# Substitutions in a minibinder against YtxJ

The target is the bacillithiol system redox-active protein YtxJ from Bacteroidota.

Target sequence: MERLKNVRRTLMLSFLRNTDKPGQSTSAIPFEHPQSFEDLAGYLHLTGPVFIYKHSARCSVSLFAMKRLMLLDTAQNETWVYIDVVAQRPLSLALAEELNILHESPQLILLSEGNVLAHGSHHQVTETTVENWRKEFGFTQNKTDV

Starting binder sequence: SEEELDRFYSAVSRAVERWLDSEEDSAADDFVRSLYDIIERHQGDSPELRESREIVRRLAEYVRRNQ

Predicted starting complex, target first:
């Protein structure tokens, strides 16, 4: 039973990560995949922006949220972390407790220097939200004024 | 169509849950059939719904090929 669920979740993630459309570029987001809270904790206090994306293979909203996030260009100083809230439930719950943020999926959390700057869930997890947060908190790929 | 898009998402989520929770090897066929049925029942014209249907169609085909 659990083996079938894991195979099926893996198949869903494979669908999302492999660019299956001809002529469409692979996503630029270089997701880190921590396997333990120790690994995850290493990202939480980074100086640059840290985006934590919580994904649920059981929720179609997560499917579509990830599809929209895959359209983003990432800044060189950004760190992107992926958490599967079903396969990594203990890790996901530990993160929610550490950050004092209600456990939800899909969910996007923005941190800098160990501080939660913003978070959004469900339909809020979009490329537009990321771009608004980048602007609001000053995380831009600086364009030189000419 | 926000209401239709929400109904589409809910239907897909229920189909995914049934598939993930099934103990049957044949559940992938039922899942794929459910996805195609959901696509047929939600033929609204909004750009978001059209894109969402295409994603679900590609998912159904991916599952069929990899079961």
């Amino acid at each position: 039973m659990e083996r079938l669920k894991n195979v099926r979740r893996t198949l869903m993630l494979s669908f999302l990560r492999n660019t299956d459309k001809p002529g469409q570029s692979t996503s630029a987001i270089p997701f880190e995949h921590p396997q333990s809270f120790e690994d995850l904790a290493g990202y939480l206090h980074l100086t640059g922006p840290v985006f934590i994306y919580k994904h649920s293979a059981r929720c179609s909203v997560s499917l579509f949220a990830m599809k929209r996030l895959m359209l983003l260009d990432t800044a060189q100083n950004e760190t992107w972390v992926y958490i599967d809230v079903v396969a990594q439930r203990p890790l996901s719950l530990a993160l929610a407790e550490e950050l004092n943020i209600l456990h939800e999926s899909p969910q996007l959390i923005l941190l800098s220097e160990g501080n939660v700057l913003a978070h959004g869930s469900h339909h809020q997890v979009t490329e537009t939200t990321v771009e608004n947060w980048r602007k609001e908190f000053g995380f831009t790929q600086n364009k030189t004024d000419v | 169509s926000e209401e239709e898009l929400d109904r589409f998402y809910s239907a897909v989520s229920r189909a995914v849950e049934r598939w993930l929770d099934s103990e049957e090897d044949s559940a992938a066929d039922d899942f794929v059939r459910s996805l195609y049925d959901i696509i047929e029942r939600h033929q609204g014209d909004s750009p978001e719904l059209r894109e969402s249907r295409e994603i679900v169609r590609r998912l159904a085909e991916y599952v069929r090929r990899n079961q």

Every structure and every effect on binding described here is a computational prediction, not a measurement.

## Trial 1: V16→F and L20→F

Placing V16→F and L20→F in the binder's first helix is expected to make little difference. V16 only grazes target A57 and R58, whereas F16 rests against both and reaches M12. F20 keeps the leucine's contact with target R8 and adds K5, R8's neighbour R9, and A57. Binder E17 loses its salt bridge to target R58, which may offset the added packing. The starting design remains the baseline.

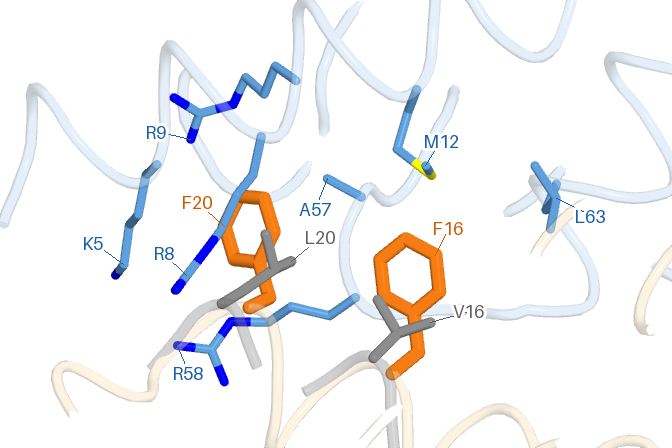
V16→F and L20→F beside target K5, R8, M12, A57 and R58, with old side chains in gray, new ones in orange and target residues in blue. Only one of the repeated predictions is pictured each time, with dashes for its possible hydrogen bonds; only those that persist from model to model count as bonds in the text.

## Trial 2: W19→Y and I55→F

The pairing of W19→Y in helix 1 with I55→F in helix 3 is expected neither to help nor to hurt. The smaller tyrosine stays on target R8 but gives up L11 and M12, while F55 adds target L63 to the isoleucine's F15, F64 and K67. A hydrophobic gain on one helix may cancel a loss on the other. Neither substitution is kept.

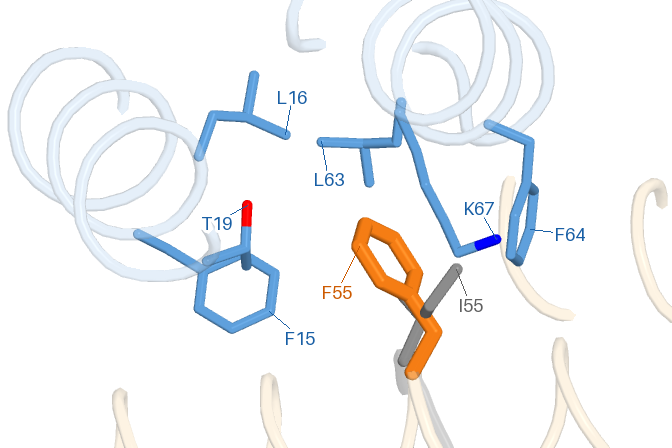
I55→F among target F15, L63, F64 and K67.

## Trial 3: I55→F and R58→S

Together, I55→F and R58→S in helix 3 are expected to hurt. In the baseline, binder I55 and R58 both touch target F15, and the arginine forms a salt bridge with target D20 that serine cannot make. The variant has no reliably modelled placement, so its contacts cannot show which substitution is responsible. The baseline stands.

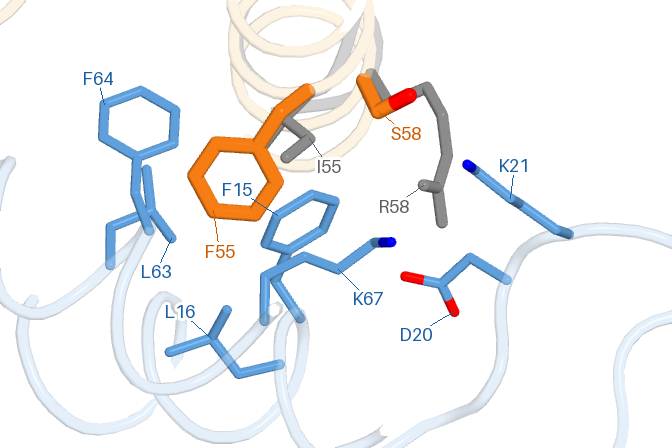
I55→F and R58→S, with the variant superimposed on the baseline pose, near target F15, D20, F64 and K67.

## Trial 4: E23→A

No appreciable change is expected from E23→A, in the loop after the binder's first helix. Alanine touches target M1 just as glutamate does, suggesting that the carboxylate contributes little here. The baseline retains E23.

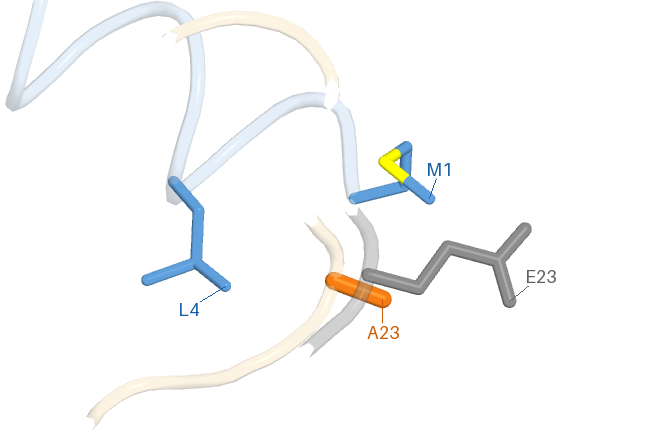
E23→A next to target M1 and L4.

## Trial 5: V12→E

The single substitution V12→E in helix 1 is expected to hurt, and it is dropped. The valine lies against target S60, while the glutamate variant cannot be positioned with confidence. One plausible reason is that a charge in this close-fitting spot would have to shed water without finding a compensating partner.

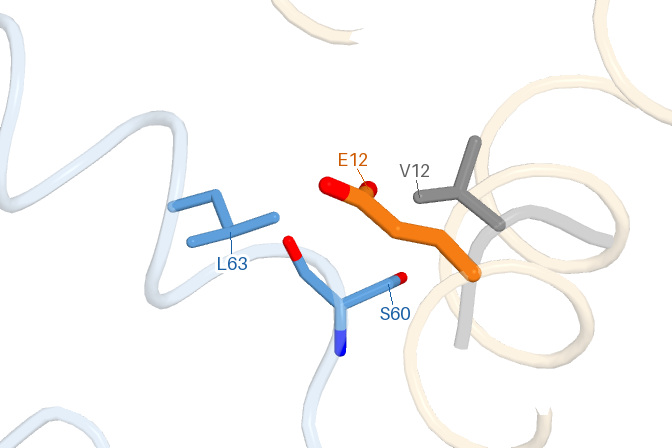
V12→E beside target S60 and L63.

## Trial 6: E24→Y and R58→L

With E24→Y in the loop and R58→L in helix 3, predicted binding stays about level. Binder position 24 hydrogen-bonds to target R8 through its backbone, which tyrosine also does. L58 keeps contact with target F15 and exchanges the D20 salt bridge for packing against K21, so that bridge appears dispensable. The baseline is unchanged.

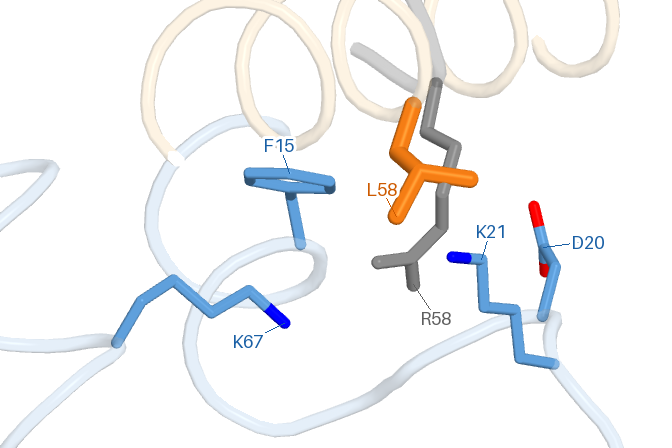
Binder R58→L near target F15, D20 and K21.

## Trial 7: V16→F and I55→F

Combining V16→F in helix 1 with I55→F in helix 3 is expected to help. Where valine only brushes the target, F16 meets M12, S60, L63 and F64, and F55 adds target L16 to F15, F64 and K67. The binder shifts, bringing its L5 and D6 to target R68 while its Y9 and V12 lose contacts with S60.

The two rings probably fill this hydrophobic surface better than the smaller branched side chains. Neither has been tried alone, so the credit belongs to the pair, which enters the baseline.

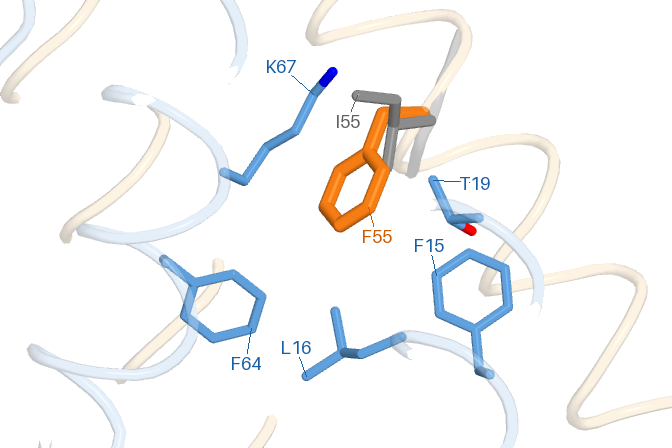
I55→F among target F15, L16, F64 and K67, with the previous binder superimposed on the new pose.

## Trial 8: F55→T

On this new baseline, F55→T is expected to hurt. Threonine still reaches target F15, F64 and K67 but loses L16, and the binder moves again, giving up the contacts of its L5 and D6 with target R68. A small polar side chain seems a poor match for this largely nonpolar patch, and F55 stays.

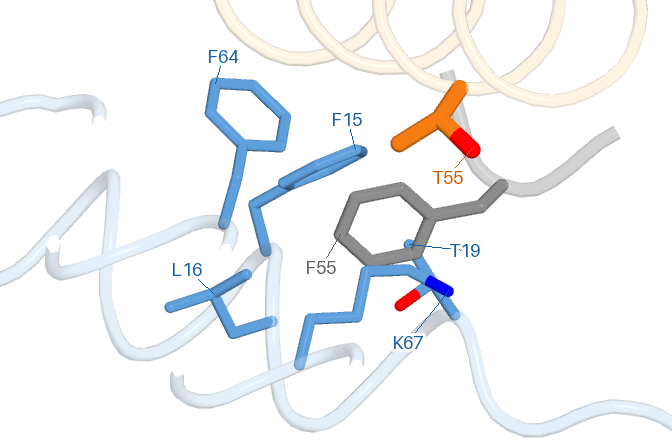
F55→T beside target F15, L16, F64 and K67.

## Trial 9: L59→F

Enlarging a helix 3 leucine through L59→F is expected to hurt. The ring touches the same target residues, M12 and F15, while binder S13 loses target F64 and binder E48 and E51 lose L71. The extra bulk may disturb the fit elsewhere without reaching anything new. Leucine is retained.

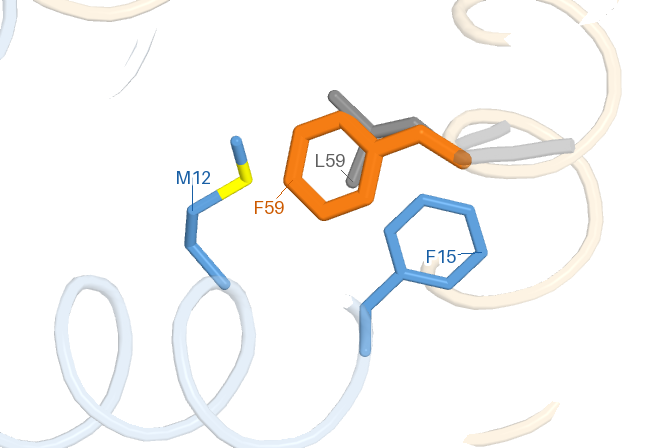
L59→F against target M12 and F15.

## Trial 10: L20→F

Made alone, L20→F near the end of helix 1 is expected to help, and the variant becomes the baseline. Leucine touches only target R8, whereas phenylalanine spans K5, R8, A57 and R58 and hydrogen-bonds to R8 through its backbone. The long aliphatic stems of lysine and arginine probably make a good seat for a flat ring.

The pose shifts, with binder F16 gaining target R58 and C59 as binder L5 and D6 leave R68. F16 and F20 together are neutral in trial 1, so their value appears to depend on having F55 as well.

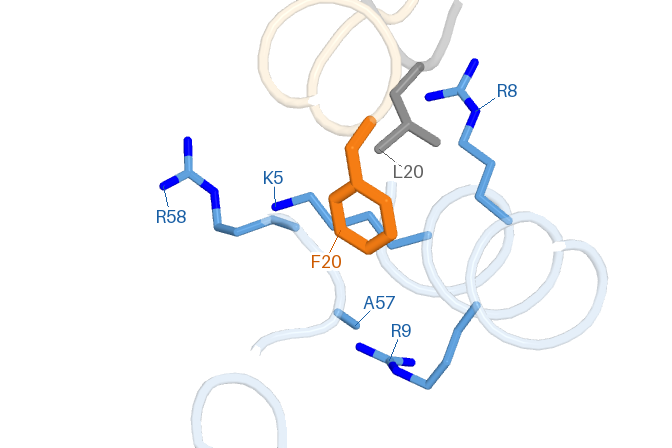
L20→F among target K5, R8, A57 and R58.

## Trial 11: R58→K

The conservative substitution R58→K in helix 3 is expected to leave binding much as it is. Lysine preserves the positive charge and the contact with target F15, and it also reaches T19 to no evident benefit. The baseline keeps arginine.

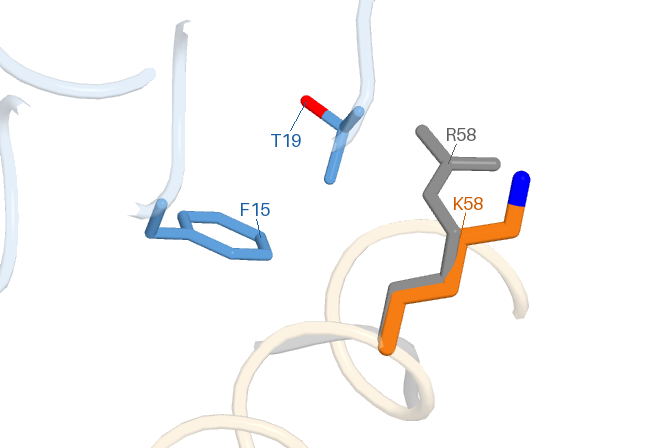
Binder R58→K beside target F15 and T19.

## Trial 12: F55→Y and N66→L

Introducing F55→Y and N66→L into helix 3 is expected to hurt severely. In the baseline, F55 sits among target F15, L63, F64 and K67, and N66 touches target L11. No dependable pose emerges for the variant. Burying a tyrosine hydroxyl in that patch could be costly, but its effect cannot be separated from that of L66. Both are discarded.

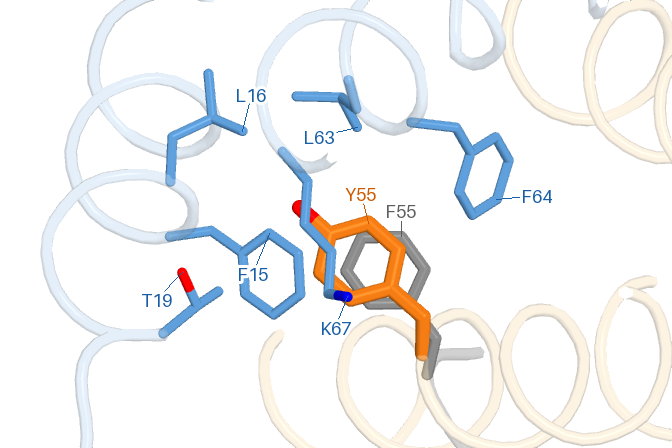
F55→Y among target F15, L63, F64 and K67.

## Trial 13: Y9→Q and F20→E

The helix 1 substitutions Y9→Q and F20→E are expected to hurt a great deal. Q9 keeps target F64 but loses H123. E20 retains the backbone hydrogen bond to target R8 and forms a salt bridge with target R58, yet all of the ring's packing disappears. Charge pairing evidently does not make up for removing both aromatic side chains, and the baseline holds.

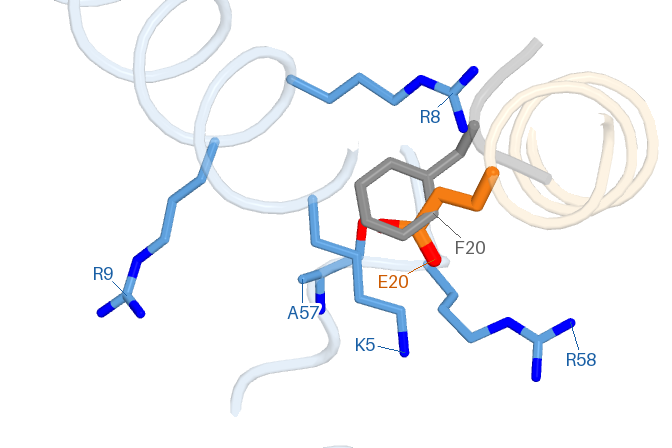
F20→E near target K5, R8, A57 and R58.

## Trial 14: Y9→L and F20→E

When Y9→L accompanies F20→E, the pair is again expected to hurt badly. The model gives no trustworthy arrangement to compare with Y9 on target F64 and H123, or with F20 around target R8. The shared glutamate is a natural suspect, although both this trial and the previous one also remove Y9. Neither substitution is adopted.

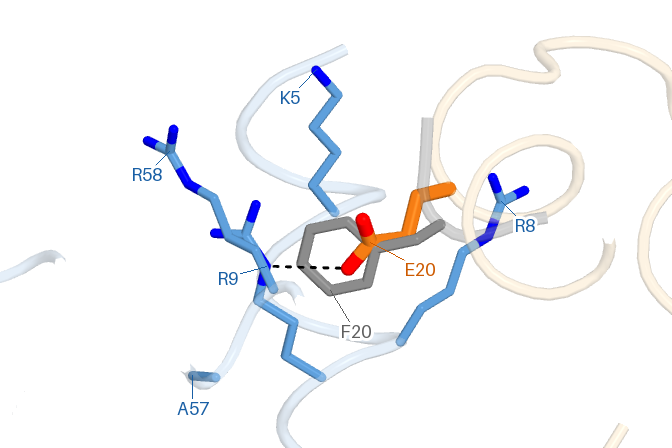
F20→E beside target K5, R8, R9, A57 and R58.

## Trial 15: F55→T

Repeated with F20 in place, F55→T is expected to hurt greatly. Threonine holds target F64 and K67 but loses F15 and L63. Elsewhere, binder F16 loses target C59, F20 loses A57, and E51 loses its salt bridge to K67. The ring at position 55 thus seems to help seat both helices, and it remains in the baseline.

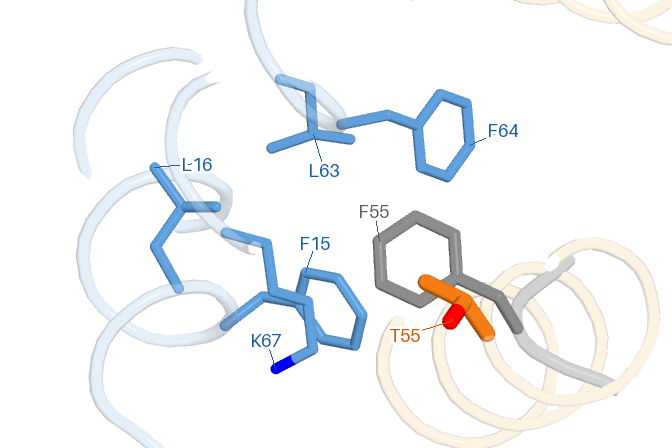
F55→T among target F15, L63, F64 and K67.

## Trial 16: S13→D and S52→D

Two aspartates, from S13→D in helix 1 and S52→D in helix 3, are expected to help greatly. D13 keeps the serine's backbone hydrogen bond to target S60 and adds side-chain hydrogen bonds to both the backbone and the side chain of that residue. S60 begins a target helix, where exposed backbone amides generally suit a carboxylate.

Binder S52 has no consistent contact, whereas D52 lies against target F64 and forms a salt bridge with K67. Both acids find polar partners, and their separate contributions are unknown. The pair is carried into the baseline.

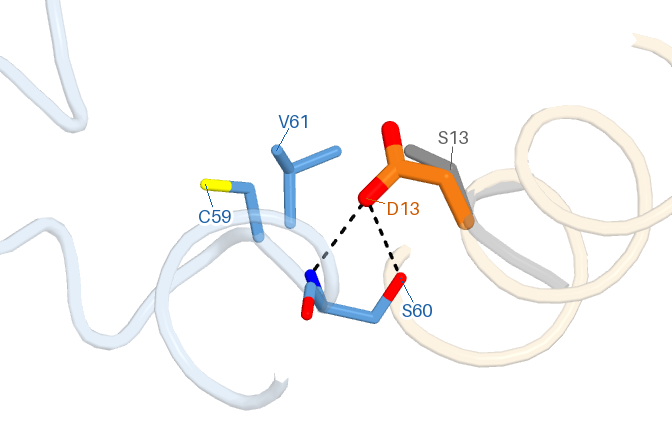
S13→D next to target C59, S60 and V61.

## Trial 17: L59→Y

In helix 3, L59→Y is expected to hurt. Tyrosine meets the same target residues as leucine, namely M12, F15 and L63. Despite some new contacts nearby, binder F16 loses target R58 and C59, and W19 loses M12. As with phenylalanine here, a ring may crowd its neighbours, so L59 stays.

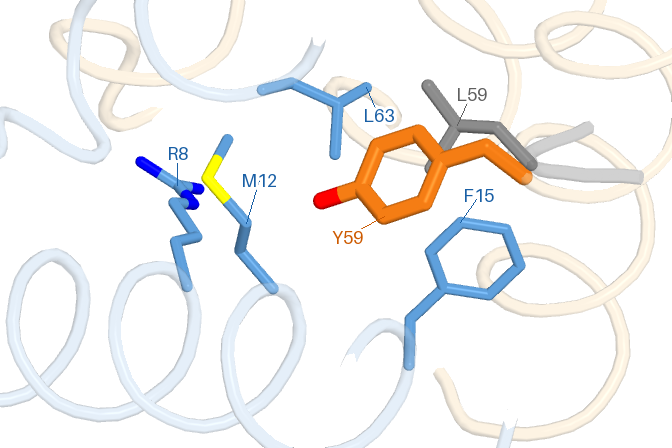
L59→Y against target M12, F15 and L63.

## Trial 18: F20→Y and L59→F

Taken together, F20→Y and L59→F are expected to hurt sharply. Y20 keeps the phenylalanine's contacts and adds target V86, while F59 has the same partners as leucine. Binder Y9 loses target H123, and F16 trades target R58 and C59 for L63. These changes do not readily explain so large a penalty. L59→F is unfavourable alone in trial 9, but the hydroxyl's share is unresolved. Neither is kept.

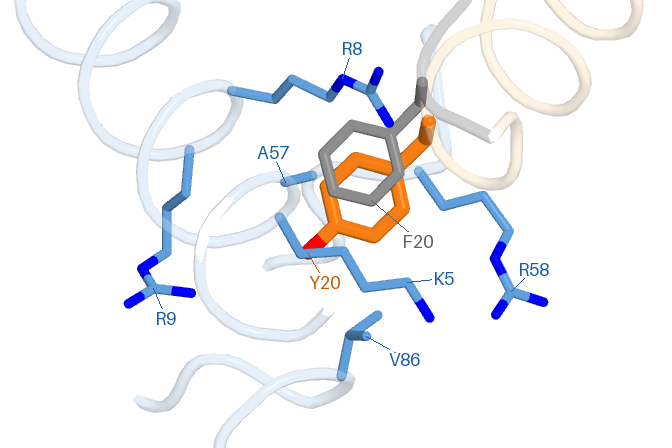
F20→Y among target K5, R8, A57, R58 and V86.

## The design with S13→D, V16→F, L20→F, S52→D and I55→F

The best design overall comes from trial 16 and includes the substitutions kept in trials 7 and 10. It is predicted to bind far better than the starting design, with a confidently modelled interface.

Final binder sequence: SEEELDRFYSAVDRAFERWFDSEEDSAADDFVRSLYDIIERHQGDSPELREDREFVRRLAEYVRRNQ

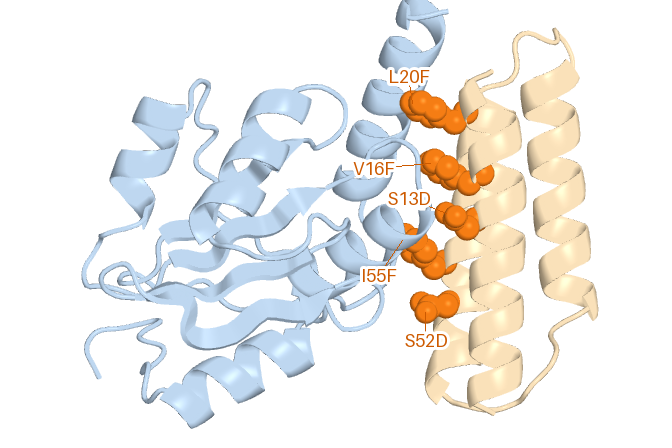
The whole final complex, with the target in pale blue, the binder in pale orange and the side chains that differ from the start as orange spheres.

## What YtxJ wants from a binder

The predictions favour a hydrophobic face, formed by binder helices 1 and 3, over target M12, F15, L63 and F64. Phenylalanine at binder position 55 has the strongest support, alongside phenylalanine at 16 and leucine at 59. In that setting, a further phenylalanine at 20 suits target K5, R8, A57 and R58. Binder Y9, W19 and Y62 extend the packing, although none is tested alone.

Around this face, the predictions favour acids with specific partners, as in the jointly introduced D13 at target S60 and D52 at target K67. Binder positions 23, 24 and 58 appear more tolerant, the last accepting lysine or leucine.

The predictions disfavour threonine at binder position 55, aromatic rings at 59 and glutamate at 12. Tyrosine at 20 or 55, glutamate at 20, serine at 58, leucine at 66 and replacement of Y9 also warrant caution, though the evidence against them comes only from paired substitutions.